User: The target is a sulfurtransferase from Pseudomonadota: MALEVNGKIIETDEEGFLVNLDDWNEDVPAAMAALDGFELKDDHEGLIDFFREYFEEHQTHPTMHQLCKEIGGCIGETHQNHKALGKHLYKIFNCAQCDPVAELCKLSGLPKPLPDGQ

The starting binder is a nanobody, numbered sequentially: EVQLVESGGGLVKPGGSLRLSCAASGFTDLPFIMAWFRQAPGKEREFVSAIIGRRRTSYADSVKGRFTISRDNAKNSLYLQMNSLRAEDTAVYYCAAIFGIGDYSEPGSYDVWGQGTLVTVSS

Modelled complex:
Amino acid sequence: MALEVNGKIIETDEEGFLVNLDDWNEDVPAAMAALDGFELKDDHEGLIDFFREYFEEHQTHPTMHQLCKEIGGCIGETHQNHKALGKHLYKIFNCAQCDPVAELCKLSGLPKPLPDGQ
Amino acid sequence: EVQLVESGGGLVKPGGSLRLSCAASGFTDLPFIMAWFRQAPGKEREFVSAIIGRRRTSYADSVKGRFTISRDNAKNSLYLQMNSLRAEDTAVYYCAAIFGIGDYSEPGSYDVWGQGTLVTVSS
Repeated sequence: MALEVNGKIIETDEEGFLVNLDDWNEDVPAAMAALDGFELKDDHEGLIDFFREYFEEHQTHPTMHQLCKEIGGCIGETHQNHKALGKHLYKIFNCAQCDPVAELCKLSGLPKPLPDGQ
Repeated sequence: EVQLVESGGGLVKPGGSLRLSCAASGFTDLPFIMAWFRQAPGKEREFVSAIIGRRRTSYADSVKGRFTISRDNAKNSLYLQMNSLRAEDTAVYYCAAIFGIGDYSEPGSYDVWGQGTLVTVSS
């Protein structure tokens, strides 16, 4: 598969993950969003920053729990873990059955995550 | 139980500077989206600046280049450095936070608001 970024062709797999992770640059997420039919916004970019920084430090992607904490799942005792997080992420990805961790790994130029045990 | 408390407002001459602080309490970690809004007498509350995540920032055109938003997670605090102040910057400044994600430029997106701190820019 192919992704065009600033006149360059970048190779992706059939799910849209980069084949060569070194091809990622700051314009790649916007191109991916355009193919998926949504506009990349500051919310997405803030989460991409988190995923890329986390990967640099830990050599793995954040878990769903860690994503929940980053977004605000630690604000008081009134927030539900994954239900509240799913509701917010559904809005920004406009997708009822997204795997938010997989979507953010793709946008962040990280390896495709293994499915969790659910 | 969560609270935002602004401080650092005051009277300053045009061209001067002020640094506003927003102390957050009741939070384990600062919210992902925090912002400053302002409201001049007789006007609607307007967006000033937001910080998204740890370092992504956005500014209203009227303040871009003069104001700098920042956060200190260790102190659970949000800041607004205001330089080159003008008379039209006179307003009550509010700190605000979104639980989760939302449109950071819209006041209706915000779940928690501070009480505000007055900034007066006058000769």

All structures and changes in binding here are predicted, not measured.

Does the p.Phe27Thr + p.Leu30Asn design bind the target more tightly than the starting one?

Advisor: Yes, it is predicted to bind more tightly, and becomes the working design. Neither original CDR1 residue makes lasting contact, whereas Thr27 grazes target Ile75 and Asn30 grazes target Glu70 and Gly72. Elsewhere, binder Arg54 and Arg56 gain salt bridges to target Glu53 and Glu26, respectively, and binder Phe99 settles against target Gly72.

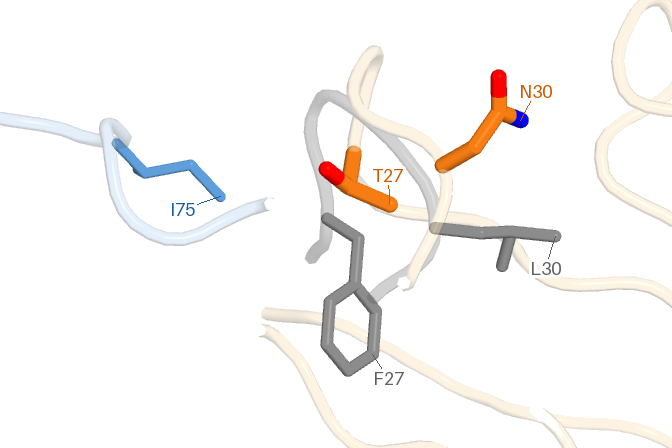
The p.Phe27Thr + p.Leu30Asn edits near target Ile75, with old side chains gray, new ones orange and target residues blue. Here and below, any dashes link polar atoms that lie close in one sampled model; the text counts only contacts that most of the models share.

User: Is the p.Thr27Phe design a weaker or stronger partner?

Advisor: Neither, by prediction, so Thr27 stays. The light touch on target Ile75 goes, while binder Asp29 meets target Lys69. This reversal suggests that the earlier gain comes mainly from position 30.

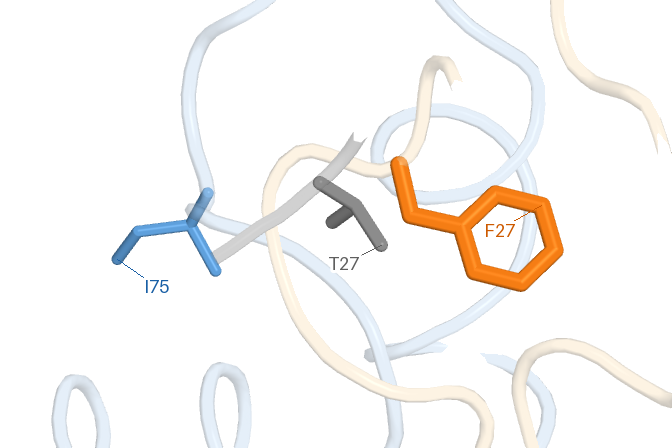
The p.Thr27Phe edit beside target Ile75.

User: Briefly: p.Phe32Trp and binding?

Advisor: It improves predicted binding and joins the working design. In CDR1, Phe32 rests against target Gly46, Leu47 and Ile71. Tryptophan keeps these contacts, reaches target Glu70 and hydrogen-bonds to target Asp43. Its larger ring, with an NH donor, plausibly suits a nonpolar patch bordered by acids.

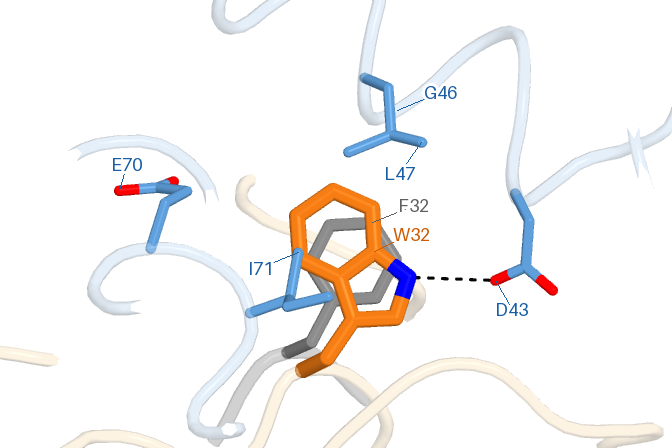
The p.Phe32Trp edit among target Asp43, Gly46, Leu47, Glu70 and Ile71.

User: Can you tell me whether p.Asp29Tyr + p.Trp32Arg damages the interface?

Advisor: Yes, predicted binding suffers greatly. Binder Asp29 lies against target Gly72 in the working design, but this variant cannot be placed reliably. Losing the tryptophan ring is a plausible cause, though either edit could contribute.

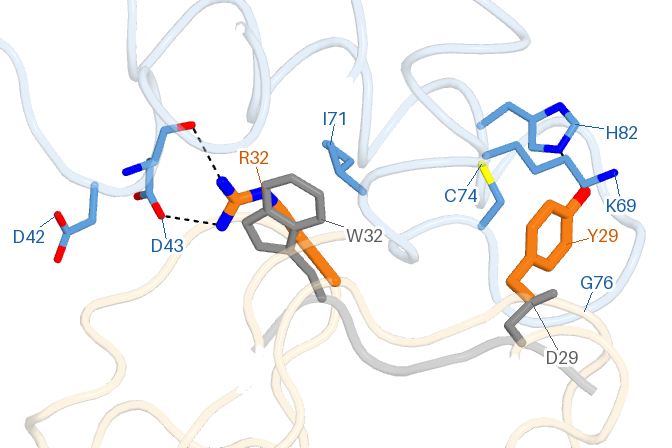
The p.Asp29Tyr + p.Trp32Arg edits with target Asp42, Asp43, Lys69 and Ile71.

User: Does p.Thr27Phe + p.Asp29Ser weaken the interaction?

Advisor: No, the modelled interaction is essentially unaffected, and the working design stands. Binder position 27 has no stable contact either way, while Ser29 only brushes target Lys69 and Gly72. Aspartate's closer fit against that glycine seems dispensable.

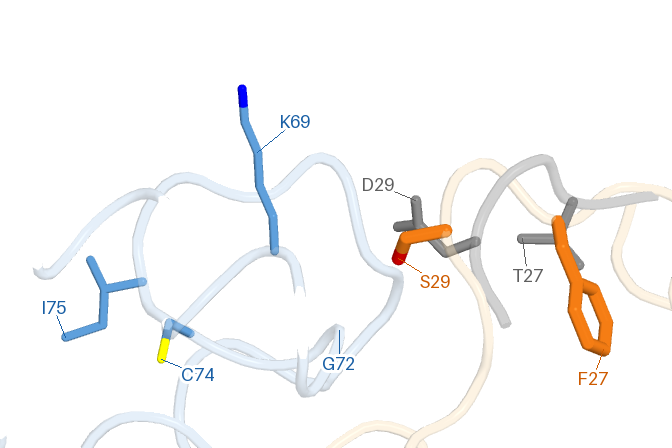
The p.Thr27Phe + p.Asp29Ser edits near target Lys69, Gly72, Cys74 and Ile75.

User: Does p.Ser58His + p.Ile101Tyr bind more tightly than the working design?

Advisor: No; computed binding is much weaker. In CDR2, His58 turns a glancing contact with target Asp42 into a hydrogen bond. In CDR3, Tyr101 keeps target Asp43 and trades Leu89 for His88, Lys91 and Ile92. However, binder Tyr104 loses its hydrogen bond and packing with target Asp42, so the bulkier residues may displace more useful contacts.

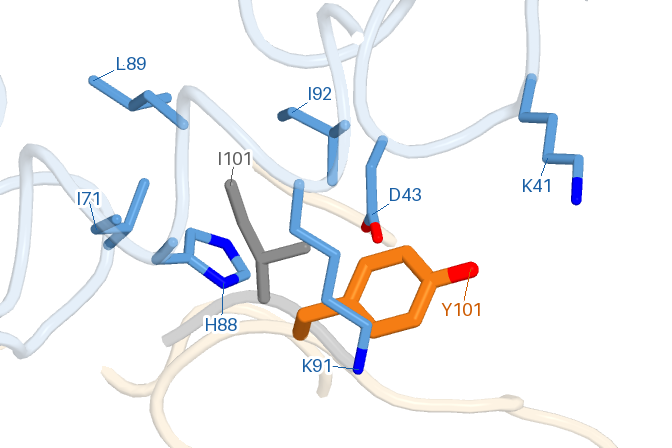
The p.Ile101Tyr edit with target Asp43, His88, Leu89, Lys91 and Ile92.

User: Does p.Trp32Lys make a weaker or stronger partner?

Advisor: Far weaker, the prediction suggests, with no dependable bound arrangement. A flexible, charged lysine probably cannot replace a broad ring against target Gly46, Leu47 and Ile71, even with acids nearby.

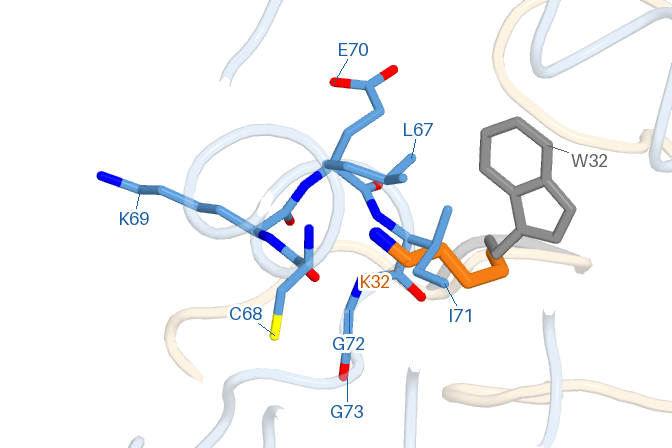
The p.Trp32Lys variant laid onto the earlier design's pose, with target Glu70, Ile71 and Gly72.

User: In short: p.Asp29Thr + p.Trp32Phe and binding?

Advisor: The pair impairs predicted binding. Binder Thr29 only skims target Gly72, and Phe32 gives up target Glu70 and the hydrogen bond to target Asp43. That fits tryptophan's earlier advantage as a single edit.

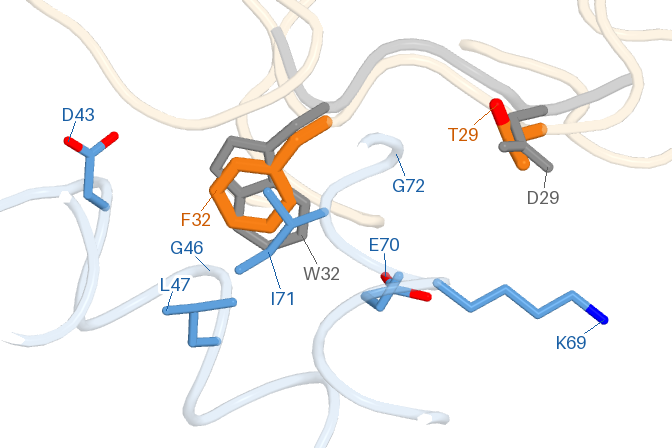
The p.Asp29Thr + p.Trp32Phe edits with target Asp43, Leu47, Glu70 and Gly72.

User: Would p.Gly100Val + p.Ile101Arg damage the interface?

Advisor: Yes, binding is expected to suffer badly, and the new contacts are uncertain. In the working design, Gly100 shares a backbone hydrogen bond with target Ile71, and Ile101 sits against target Asp43 and Leu89. Valine may strain the loop, while arginine brings charge to a partly nonpolar site.

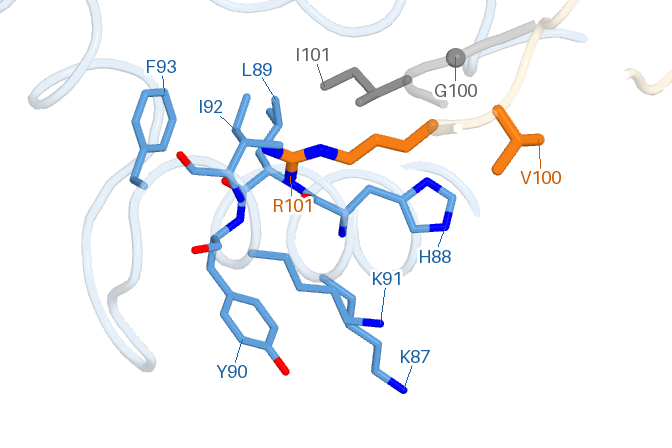
The p.Gly100Val + p.Ile101Arg variant overlaid on the earlier design's pose, with target His88, Leu89 and Ile92.

User: Does p.Trp32Val + p.Phe99Val weaken the interaction?

Advisor: Yes, sharply, according to the prediction, which finds no convincing placement. Small valines replace both the ring against target Leu47 and Ile71 and the CDR3 ring against target Gly72, probably leaving too little surface for packing.

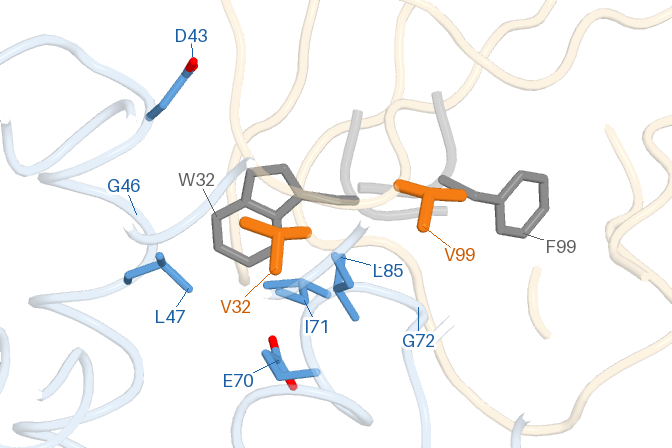
The p.Trp32Val + p.Phe99Val edits with target Leu47, Ile71, Gly72 and Leu85.

User: Does the p.Trp32Phe + p.Gly102Pro design bind more tightly?

Advisor: No; predicted binding is far weaker, and the pose is unresolved. Binder Gly102 ordinarily just brushes target Asp43. Phe32 alone costs less, so proline probably adds harm by restricting CDR3 and removing a backbone NH.

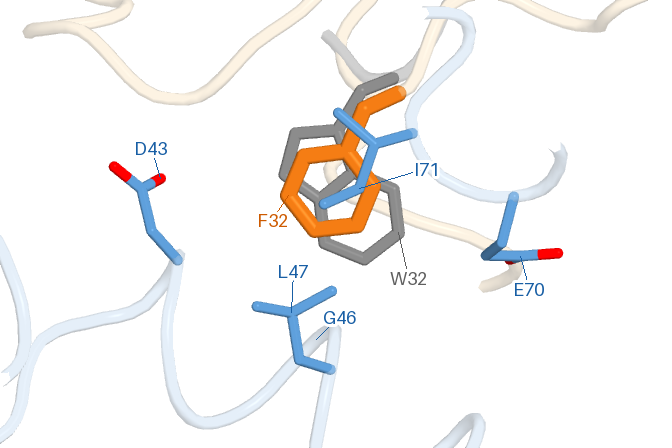
The p.Trp32Phe edit among target Asp43, Gly46, Leu47, Glu70 and Ile71.

User: Is p.Trp32Thr + p.Ile101Arg a weaker or stronger partner?

Advisor: Much weaker, it appears from the model, with no trustworthy pose. Polar side chains replace the hydrophobic ones that meet target Leu47 and Leu89, though their separate effects are unknown.

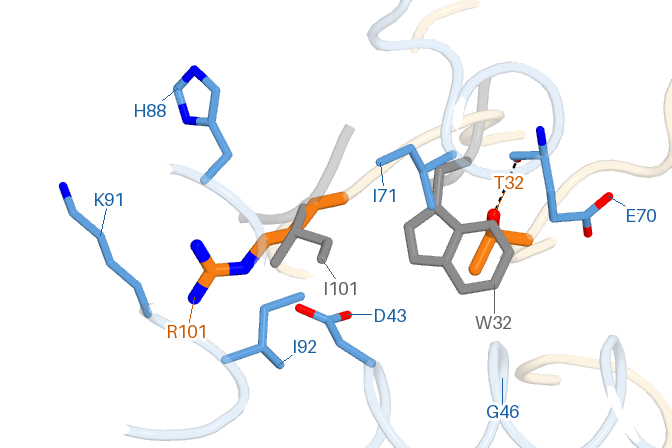
The p.Trp32Thr + p.Ile101Arg edits with target Asp43, Ile71, His88 and Ile92.

User: Briefly: p.Ile52Glu and binding?

Advisor: It severely impairs computed binding, leaving no clear docking arrangement. In CDR2, Ile52 lies against target Asp42 and Asp43, which would probably repel a glutamate.

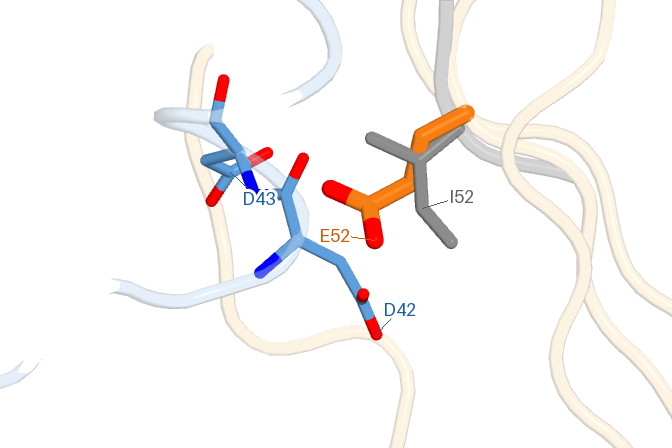
The p.Ile52Glu variant laid onto the earlier design's pose, beside target Asp42 and Asp43.

User: Can you say whether p.Arg54Asn damages the interface?

Advisor: Yes, predicted binding suffers. Arg54 in CDR2 forms salt bridges with target Glu53 and Glu70, whereas the shorter, neutral asparagine hardly reaches them. Both length and charge probably matter.

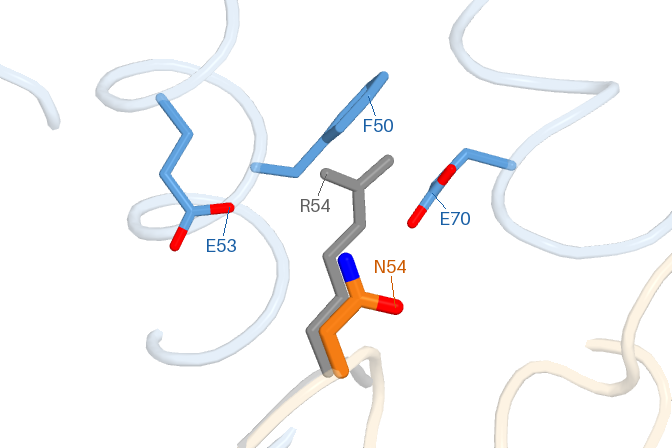
The p.Arg54Asn edit with target Phe50, Glu53 and Glu70.

User: Does p.Asn30Arg + p.Ser58Asn weaken the interaction?

Advisor: No, it is predicted to stay much the same, and neither edit is kept. Binder Arg30, like asparagine, only grazes target Glu70 and Gly72. Binder Asn58 gains a hydrogen bond to target Asp42, without evident net benefit.

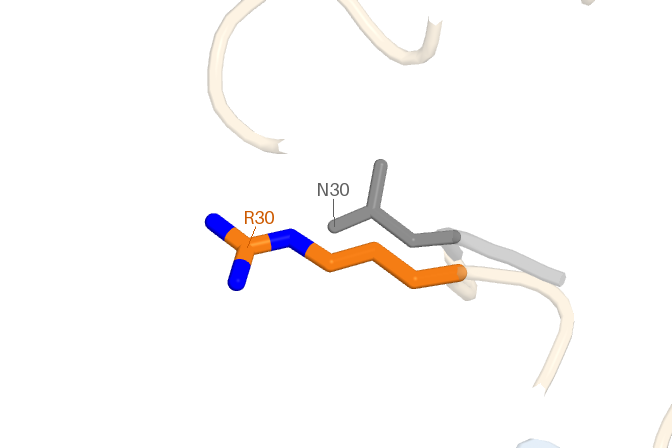
The p.Asn30Arg edit, with no target residue close enough to draw.

User: Does p.Ile98Phe + p.Phe99Tyr bind more tightly than the working design?

Advisor: Yes, modelled binding is tighter, and both CDR3 edits are carried forward. Position 98 has no persistent target contact before or after, while the ring at 99 shifts from target Gly72 to His79. Binder Ile101 gains target Ile71, and binder Arg55 switches a salt bridge from target Glu53 to Glu26. The loop may sit better, but neither edit can be credited alone.

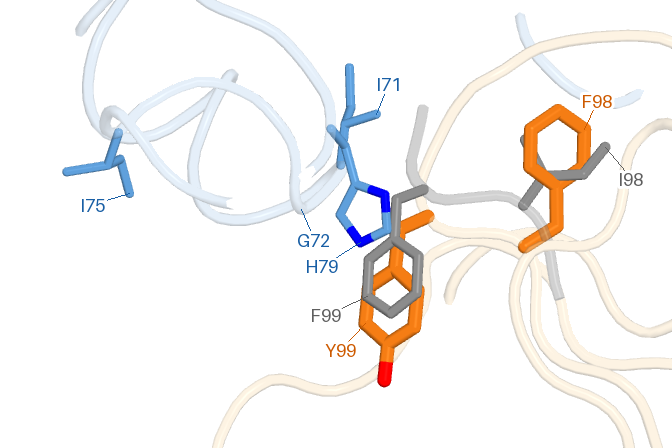
The p.Ile98Phe + p.Phe99Tyr edits near target Ile71, Gly72, Ile75 and His79.

User: Is p.Trp32Phe + p.Tyr99Phe a weaker or stronger partner?

Advisor: Weaker, by prediction. Binder Phe32 keeps the packing but lacks the hydrogen bond to target Asp43, and Phe99 returns from target His79 to Gly72. Since losing tryptophan could explain the drop, tyrosine's own contribution remains open.

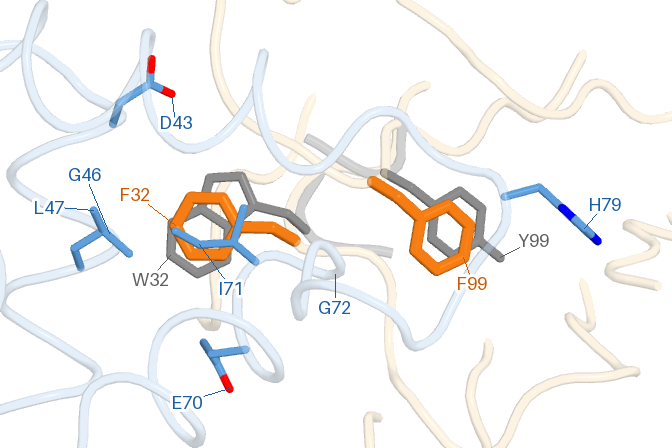
The p.Trp32Phe + p.Tyr99Phe edits with target Asp43, Leu47, Gly72 and His79.

User: In brief: p.Ile33Pro + p.Arg55Lys and binding?

Advisor: They greatly impair predicted binding, and no reliable pose emerges. In the working design, Ile33 lightly touches target Asp43, and Arg55 pairs with target Glu26 and Asp49. Proline may distort CDR1 beside Trp32, or lysine may bridge the acids less well.

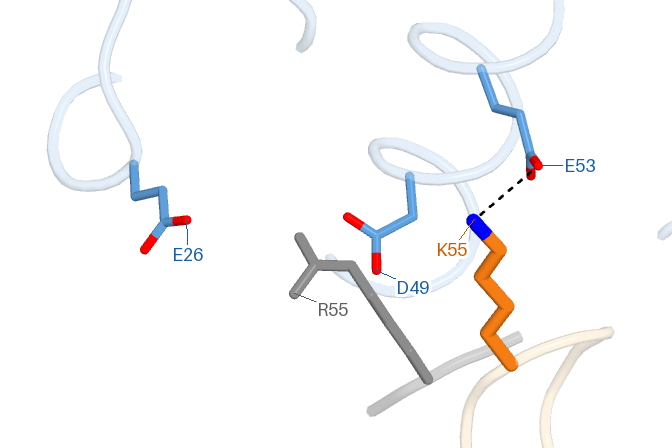
The p.Arg55Lys edit with target Glu26, Asp49 and Glu53.

User: Which design is best overall, and what does this target want?

Advisor: The best carries p.Phe27Thr + p.Leu30Asn + p.Phe32Trp + p.Ile98Phe + p.Phe99Tyr: EVQLVESGGGLVKPGGSLRLSCAASGTTDNPWIMAWFRQAPGKEREFVSAIIGRRRTSYADSVKGRFTISRDNAKNSLYLQMNSLRAEDTAVYYCAAFYGIGDYSEPGSYDVWGQGTLVTVSS

It is predicted to bind far better than the start, with moderate confidence in its interface.

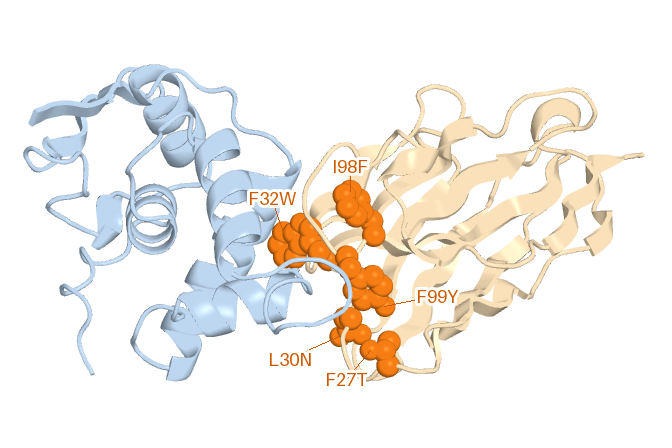
The whole final complex, target pale blue and binder pale orange, with side chains that differ from the start as orange spheres.

The predictions favor tryptophan at binder position 32, covering target Gly46, Leu47 and Ile71 while hydrogen-bonding to Asp43. Around it, binder arginines 54, 55 and 56 meet target Glu26, Glu45, Asp49, Glu53 and Glu70. The favored binder also keeps isoleucines at 52 and 101 for packing, glycines at 100 and 102, Phe98 together with Tyr99, and Tyr104 bonded to target Asp42. Binder positions 27 and 29 appear more tolerant.

The predictions argue against a smaller or charged residue at binder position 32, an acid at 52 and a short, neutral residue at 54. On the less certain evidence of paired edits, they also disfavor tyrosine or arginine at 101, valine at 100 and proline at 33 or 102.